Researcher: The starting design is a nanobody against a DUF4258 domain-containing protein from Cyanobacteriota.

Target: MKLSKILHSLVEKDAKIVAIPEFIIAGTYHDENHAQRRMQQRAINVNMIRVALAYGKYQFHSHARTWTLLDKCLKNTIYDSLIDDLRGLRIIAPIDKEEKCLFITTVYWDFKLAN

Starting binder: QVQLVESGGGLVQAGGSLRLSCAVSGRTARYRAVGWFRQAPGKEREFVAGISSDGRSTYVADSAKGRFTISRDNAKNSVYLQMDSLKPEDTALYYCAASGLPLSPDMPDPYNYQYWGQGTQVTVSS

Co-folded model of the target and the binder:
């Protein structure tokens, strides 16, 4: 079964996903291809991003927010069997005070951070 | 959030034309791509055509090339599917969908779309 279909079926029944803000990949800014290039190097679908926003290790910086899917973030969740498919996904978004929509500037795989 | 409402479906004779409309409500900065999909009874959803939110890039499935055209009206925040030379095989429930992901060759996958309309029925009689 295709990973995107399996992931969709899990996400549909996951109440934590409902709480995630809407998001877009901000490929139309000055670095308009930054996030798109990283996604094109390894296929990243919308539900992988949702899982990272809901379960990823969140870190707050002075001008950015980050989420990183570590193995321990997924262990003992409904995504446990998908750890090999999801580990190392990292999301970077700026701080946005007014928006209910998350403007993601960077999405990429960083396997050295997967622990 | 982004909401989509399709219209323009109906009954048409083979060889005829229809124009489907997708009214996209919500801020235009909240999606990157709009796609049209269709689903015939007993079949999975099939990608028909997609357009970037700025209208600069389009993508049309092989089954629709030369017959269907996707376009966008930024003033009305609407996406259109012009369907010409319709065949009975085009009979399906047609959905528009929107994604926060940019339009790319991977966008025929319906699981890359976050927002879906309710669908509009197109029936092509012989």
């Amino acid at each position: 079964m295709k990973l995107s279909k399996i992931l969709h079926s899990l996400v549909e029944k996951d109440a934590k996903i409902v709480a995630i803000p809407e998001f877009i990949i901000a490929g139309t800014y000055h670095d308009e291809n930054h996030a798109q290039r990283r996604m094109q190097q390894r296929a990243i679908n919308v539900n992988m991003i949702r899982v990272a926003l809901a379960y990823g290790k969140y870190q707050f910086h002075s001008h950015a927010r980050t989420w990183t899917l570590l193995d321990k973030c997924l262990k003992n969740t409904i995504y446990d069997s998908l750890i090999d498919d999801l580990r190392g996904l990292r999301i970077i978004a700026p701080i946005d005070k007014e928006e209910k929509c998350l403007f993601i500037t960077t999405v990429y795989w960083d396997f050295k951070l997967a622990n | 959030q982004v909401q989509l409402v399709e219209s323009g479906g109906g009954l048409v004779q083979a060889g005829g034309s229809l124009r489907l409309s997708c009214a996209v409500s919500g801020r235009t900065a909240r999606y990157r791509a709009v796609g049209w999909f269709r689903q015939a009874p007993g079949k999975e959803r099939e990608f028909v055509a997609g357009i970037s939110s700025d209208g600069r890039s389009t993508y049309v499935a092989d089954s629709a090339k030369g017959r269907f055209t996707i376009s966008r009206d930024n003033a009305k925040n609407s996406v259109y599917l012009q369907m010409d030379s319709l065949k009975p095989e085009d009979t399906a429930l047609y959905y528009c969908a929107a994604s926060g992901l940019p339009l790319s060759p991977d966008m025929p996958d319906p699981y890359n779309y976050q927002y879906w309309g309710q669908g509009t029925q197109v029936t092509v009689s012989s």

With each chain numbered sequentially, rather than by an antibody scheme, how does the binder sit?

Modeller: Mostly on its CDR3. Binder Gly100 pairs backbones with target Ile25, Leu101 and Gln114 lie against target Val46, and Asp109 and Tyr111 meet the target's N-terminal helix. From CDR1, Arg32 reaches the strand carrying target Ile24. These structures and all the binding effects, however plausible, are computed rather than measured.

Researcher: Binder Tyr111 rests against target Ser4, Lys5 and His8. Does Tyr111Thr strengthen binding?

Modeller: No, predicted binding gets far weaker, and no reliable pose emerges. In this setting, the small threonine probably cannot make up for the ring's broad contact with the helix.

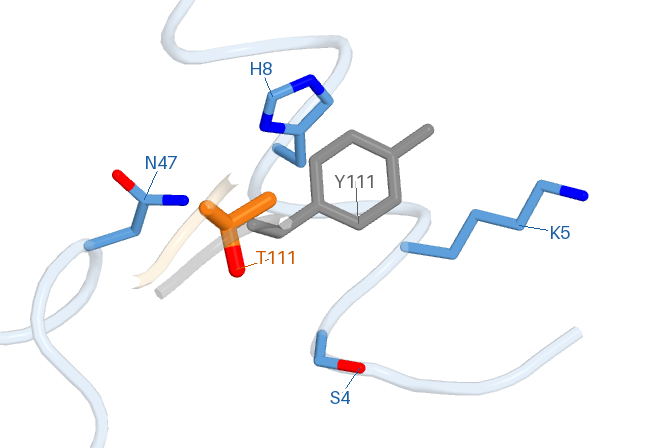
Tyr111Thr, with the old side chain gray, the new one orange, and target Ser4, Lys5, His8 and Asn47 blue. Only one of the repeated predictions is pictured each time, with dashes for its possible hydrogen bonds; the discussion ignores those that don't recur across predictions.

Researcher: Binder Asp109 hydrogen-bonds to target Ser4. Which way does binding move with Asp109Tyr?

Modeller: Sharply downward, in the prediction. The binder's placement becomes uncertain, perhaps because a bulky ring cannot reproduce aspartate's short polar link.

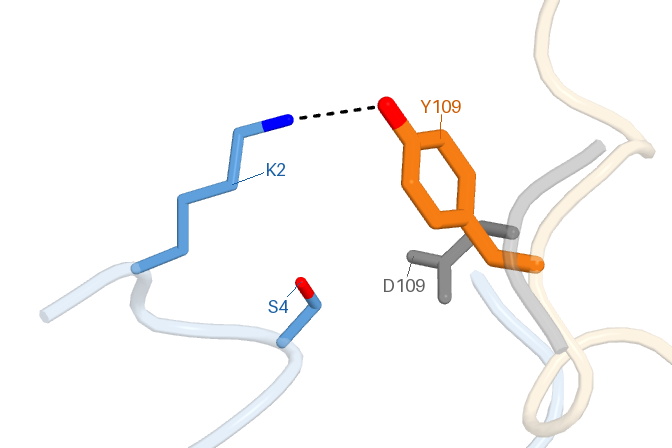
Asp109Tyr beside target Lys2 and Ser4.

Researcher: In CDR3, Leu101 touches target Ile25, Met39, Asn45 and Val46, while Leu103 grazes target Gln36. Would you expect Leu101Phe with Leu103Ile to loosen the hold?

Modeller: Yes, the modelled hold loosens, leaving no dependable pose. A rigid ring may fit that largely hydrophobic patch poorly, but either change could be responsible.

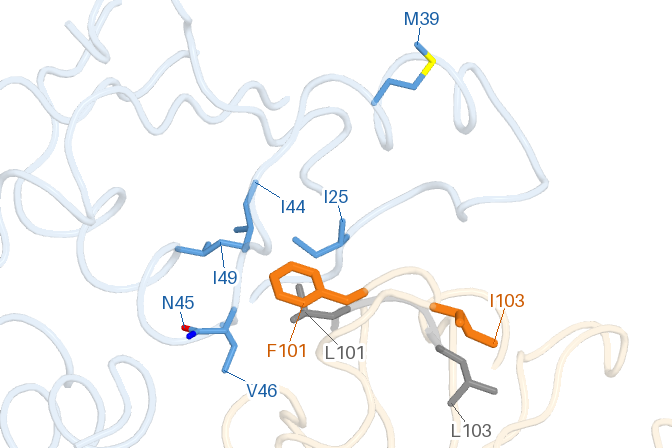
Leu101Phe and Leu103Ile with target Ile25, Met39, Asn45 and Val46.

Researcher: Binder Leu101 occupies that same patch, and Gln114 lies against target Phe23 and Val46. Tell me if Leu101Ile with Gln114Trp compromises binding.

Modeller: Yes, predicted binding is compromised, and the pose is unresolved. Isoleucine's branching near the backbone or tryptophan's bulk could spoil the fit. The starting design remains the incumbent.

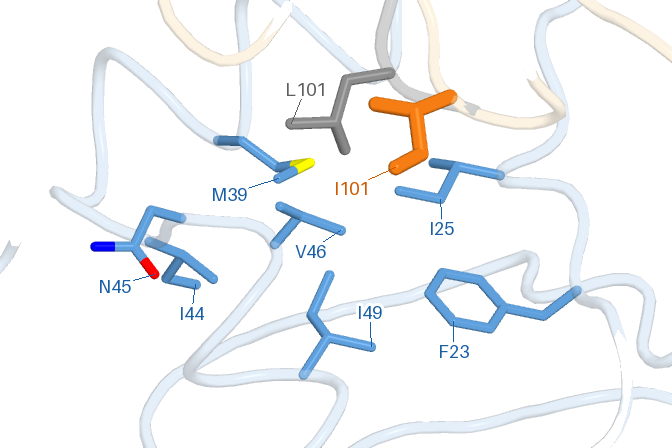
Leu101Ile among target Ile25, Met39, Ile44, Val46 and Ile49.

Researcher: In CDR1, Arg27 has no lasting target contact, while Arg32 touches target Ile24 and hydrogen-bonds to the Ile25 backbone. Does Arg27His with Arg32Tyr strengthen binding?

Modeller: Yes, it is predicted to, and this becomes the incumbent. The pose shifts. Tyr32 lies against target Glu22 and Ile24 and hydrogen-bonds to Glu22, while His27 stays unengaged. Binder Thr28 gains a hydrogen bond to Glu22 and contact with target Cys101, and binder Tyr31 meets Ile24. Binder Glu44 loses its salt bridge to target Lys5, and Tyr115 its hydrogen bond to Glu22. Tyrosine plausibly suits a carboxylate next to a hydrophobic side chain, though the two changes share the result.

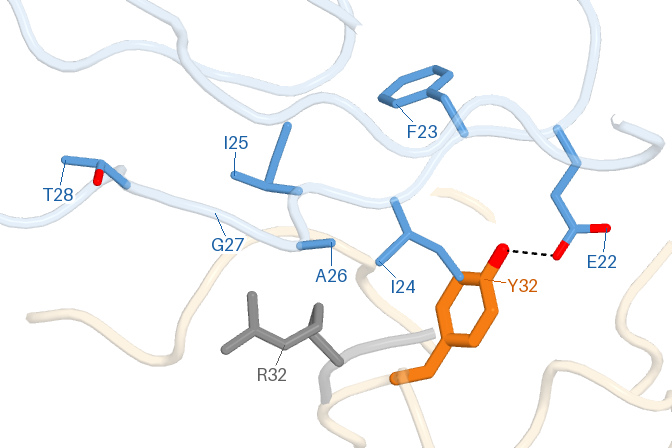
Arg32Tyr beside target Glu22, Phe23, Ile24 and Ile25.

Researcher: Binder Leu101 now touches target Ile25, Asn45 and Val46, and Tyr111 still covers the helix. In which direction does Leu101Phe with Tyr111Ile take binding?

Modeller: Steeply downward, as modelled, with no convincing pose. Adding a ring at one site while removing one at the other may unsettle CDR3's packing in both places.

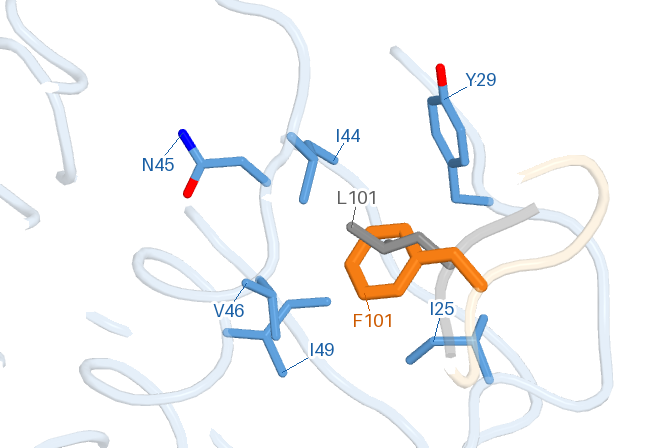
Leu101Phe among target Ile25, Ile44, Asn45 and Val46.

Researcher: Binder Gly100 makes only its backbone hydrogen bond with target Ile25. Would you expect Gly100Ser to loosen the hold?

Modeller: No, the predicted hold tightens, and Ser100 joins the incumbent. It still bonds to the Ile25 backbone and adds packing against target Ile24. Binder Val2 and Gln114 gain hydrogen bonds from their backbones to target Glu22 and Arg50 respectively, though binder Tyr32 and Pro102 lose some packing. A small side chain probably fills space along the strand and may steady the loop.

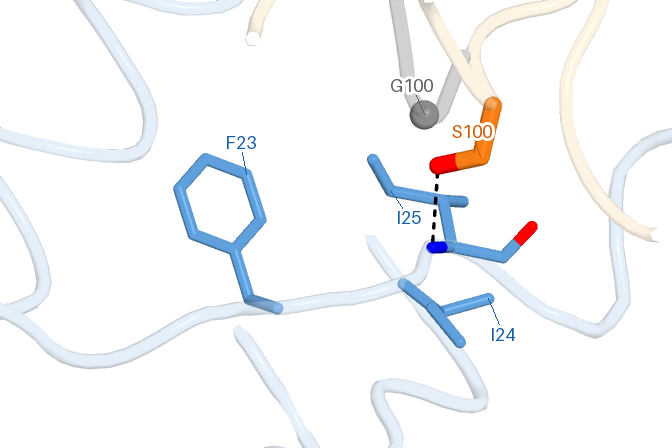
Gly100Ser alongside target Phe23, Ile24 and Ile25.

Researcher: Binder Tyr32 hydrogen-bonds to target Glu22 and leans on Ile24. Tell me if Tyr32Phe compromises binding.

Modeller: Yes, computed binding suffers. Phenylalanine touches both target residues but cannot make the hydrogen bond. Since only the hydroxyl is removed, that bond probably matters, although contacts also rearrange elsewhere.

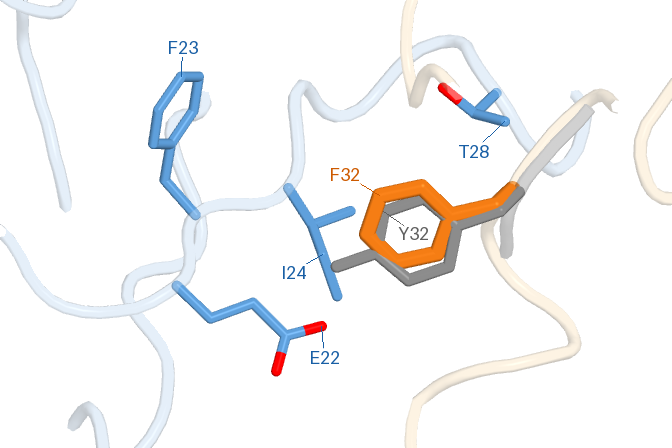
Tyr32Phe beside target Glu22, Phe23 and Ile24.

Researcher: Tyr32 stays, then, with those contacts. In CDR3, Pro102 touches target His34, and its backbone bonds to target Arg38. Does Tyr32Lys with Pro102Arg strengthen binding?

Modeller: No, predicted binding is much weaker, and the binder has no clear placement. Losing the aromatic ring, freeing the loop and bringing positive charge near Arg38 are all possible causes.

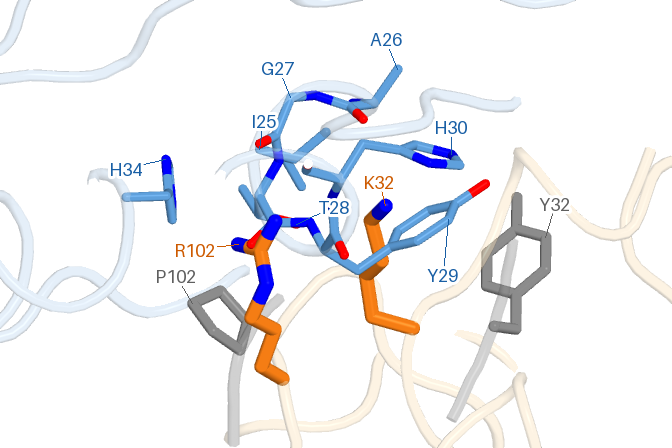
Pro102Arg and Tyr32Lys laid onto the incumbent's pose, with target Ile25, Tyr29, His30 and His34.

Researcher: Binder Thr28 hydrogen-bonds to target Glu22 and touches Ile24 and Cys101, while Asp106 in CDR3 forms a salt bridge with target Arg38. Which way does binding go with Thr28Ser and Asp106Gly?

Modeller: Downward: modelled binding deteriorates. Neither new residue keeps a stable contact, and binder Tyr32 loses its bond to Glu22. Threonine's methyl may help organize CDR1, but the missing salt bridge could matter as much.

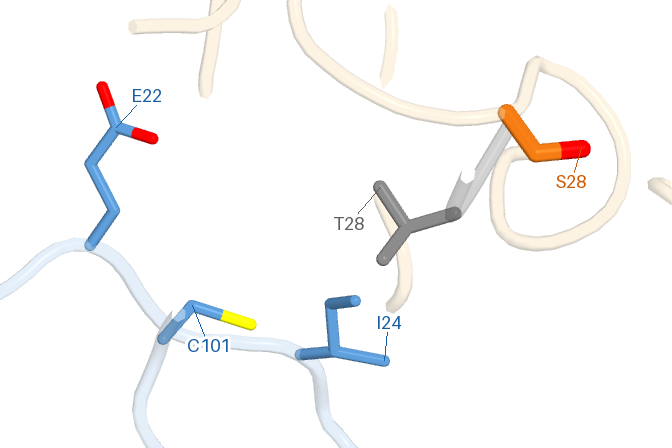
Thr28Ser near target Glu22, Ile24 and Cys101.

Researcher: Binder Pro102 meets target His34 and Arg38, and Tyr111 meets target Ser4, Lys5 and His8. Would you expect Pro102Leu with Tyr111Asn to loosen the hold?

Modeller: Yes, it is expected to loosen. Leu102 finds no steady partner. Asn111 leaves the helix to touch target Asn45 and pair backbones with Val46, while binder Leu101 loses Asn45. The new contacts apparently do not repay the losses.

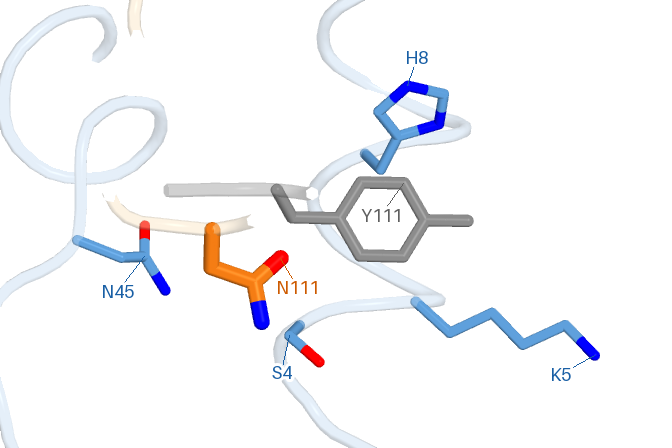
Tyr111Asn with target Ser4, Lys5, His8 and Asn45.

Researcher: Binder Leu101 still touches target Ile25, Asn45 and Val46, with Tyr111 on the helix. Tell me if Leu101Met with Tyr111Thr compromises binding.

Modeller: It doesn't; predicted binding strengthens, making this the incumbent. Met101 nestles against target Ile44, Val46 and Ile49. Thr111 touches target Ser4 and His8, hydrogen-bonds to Asn45, and bonds through its backbone to Asn47. Binder Ser100 gains a bond to the backbone of target Phe23, while binder Val2 lets go of Glu22.

Flexible methionine may settle into the hydrophobic patch in a way that lets threonine reach its polar partners. Tyr111Thr alone fares badly in the starting design, so context matters, but the difference could come from Met101, the earlier retained changes, or both.

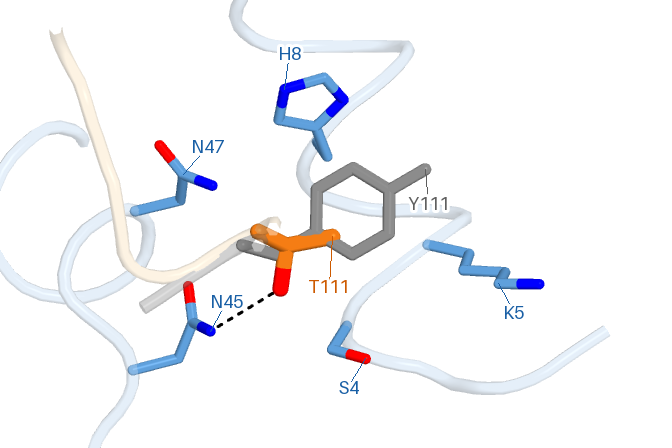
Tyr111Thr with target Ser4, His8, Asn45 and Asn47.

Researcher: Binder His27 now rests against target Lys100, while Pro110 in CDR3 has no regular partner. Does His27Arg with Pro110Glu strengthen binding?

Modeller: No, predicted binding stays about the same, so the incumbent stands. Arg27 only brushes Lys100, and Glu110 only brushes target Lys5. Both probably sit too near the edge for their charges to count for much.

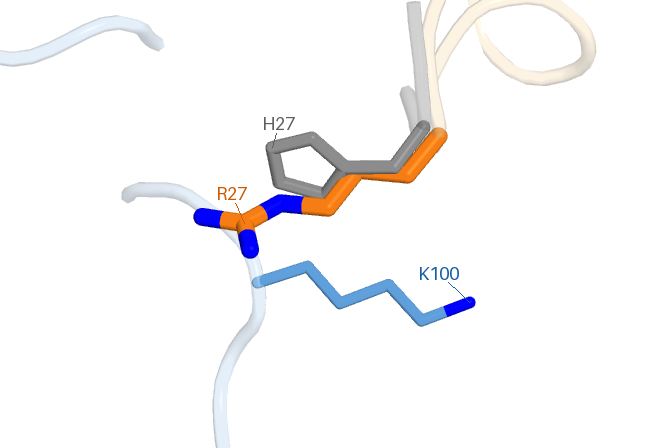
His27Arg beside target Lys100.

Researcher: With His27 on that lysine, Tyr113 in CDR3 just grazes target Val46. What is the direction for His27Arg with Tyr113Trp?

Modeller: No real shift is predicted. Arg27 touches Lys100 and hydrogen-bonds to its backbone, while Trp113 makes no persistent contact. Extra packing appears elsewhere too, so the contacts don't explain the lack of gain.

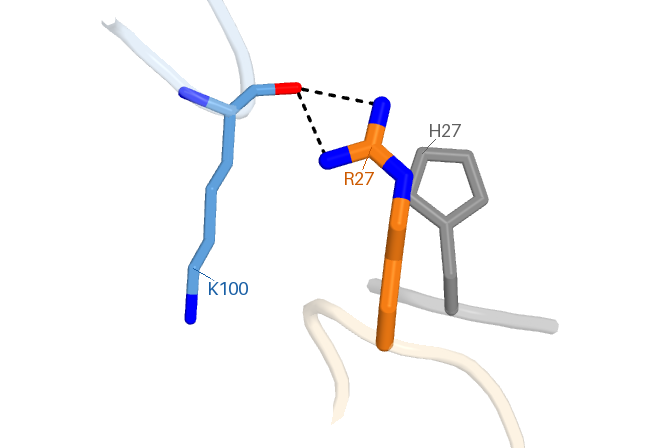
His27Arg near target Lys100.

Researcher: Binder Ala33, in CDR1, has no steady contact, unlike His27 on target Lys100. Would you expect His27Arg with Ala33Pro to loosen the hold?

Modeller: Yes, the computed hold loosens. Arg27 still touches Lys100 and Pro33 stays unengaged, so contacts offer little explanation. Proline might distort the backbone beside binder Tyr32, as Arg27 is tolerated in the preceding pairings, but its effect is not isolated.

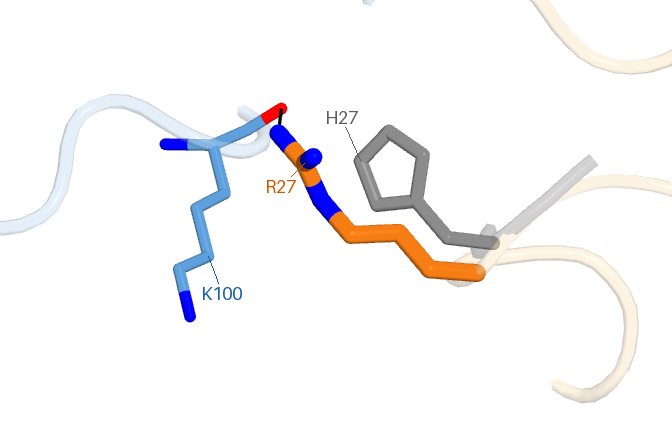
His27Arg with target Lys100.

Researcher: Binder Asp106 now only skims target Ala43, and His27 keeps its lysine contact. Tell me if His27Arg with Asp106Ser compromises binding.

Modeller: No, predicted binding is intact, about level with the incumbent. Arg27 touches target Lys100 and bonds to its backbone, while Ser106 has no lasting partner. With Asp106's salt bridge already absent, there is probably little to lose.

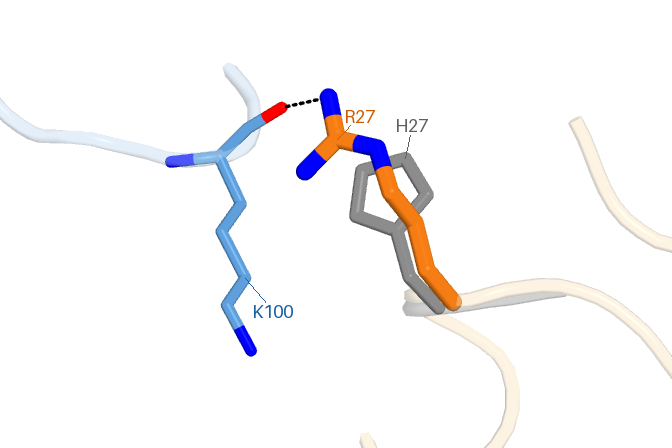
His27Arg next to target Lys100.

Researcher: Which design is best overall?

Modeller: The one carrying Arg27His, Arg32Tyr, Gly100Ser, Leu101Met and Tyr111Thr. It is predicted to bind far better than the start, with a confidently modelled interface.

Final binder: QVQLVESGGGLVQAGGSLRLSCAVSGHTARYYAVGWFRQAPGKEREFVAGISSDGRSTYVADSAKGRFTISRDNAKNSVYLQMDSLKPEDTALYYCAASSMPLSPDMPDPTNYQYWGQGTQVTVSS

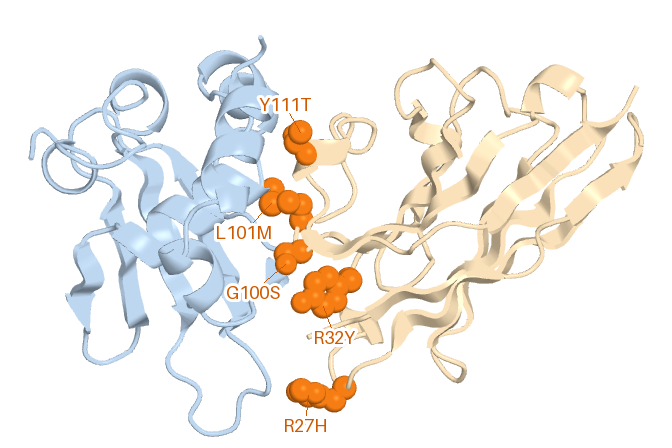
The whole final complex, with the target pale blue, the binder pale orange, and side chains that differ from the start as orange spheres.

Researcher: What does this target want from a binder?

Modeller: Along target Glu22 to Ile25, the predictions favor hydrogen bonding combined with close packing. Binder Thr28 and Tyr32 offer hydroxyls to Glu22, the Tyr31 and Tyr32 rings cover Ile24, and a small Ser100 bonds to the strand's backbone.

At target Ile44, Val46 and Ile49, they favor a flexible hydrophobic residue, binder Met101, paired with a compact polar Thr111 that spans the N-terminal helix and target Asn45. Binder Asp109 holds target Ser4, and binder Asn112 bonds to target Asn45 and the Val46 backbone.

They argue against removing the hydroxyl at binder position 32, putting tyrosine at 109, or introducing Thr111 on its own into the starting design. Phenylalanine or isoleucine at 101, replacements for Pro102, and proline at 33 also look unfavorable, though only in paired changes. The substitutions at peripheral positions 110 and 113 bring no predicted gain.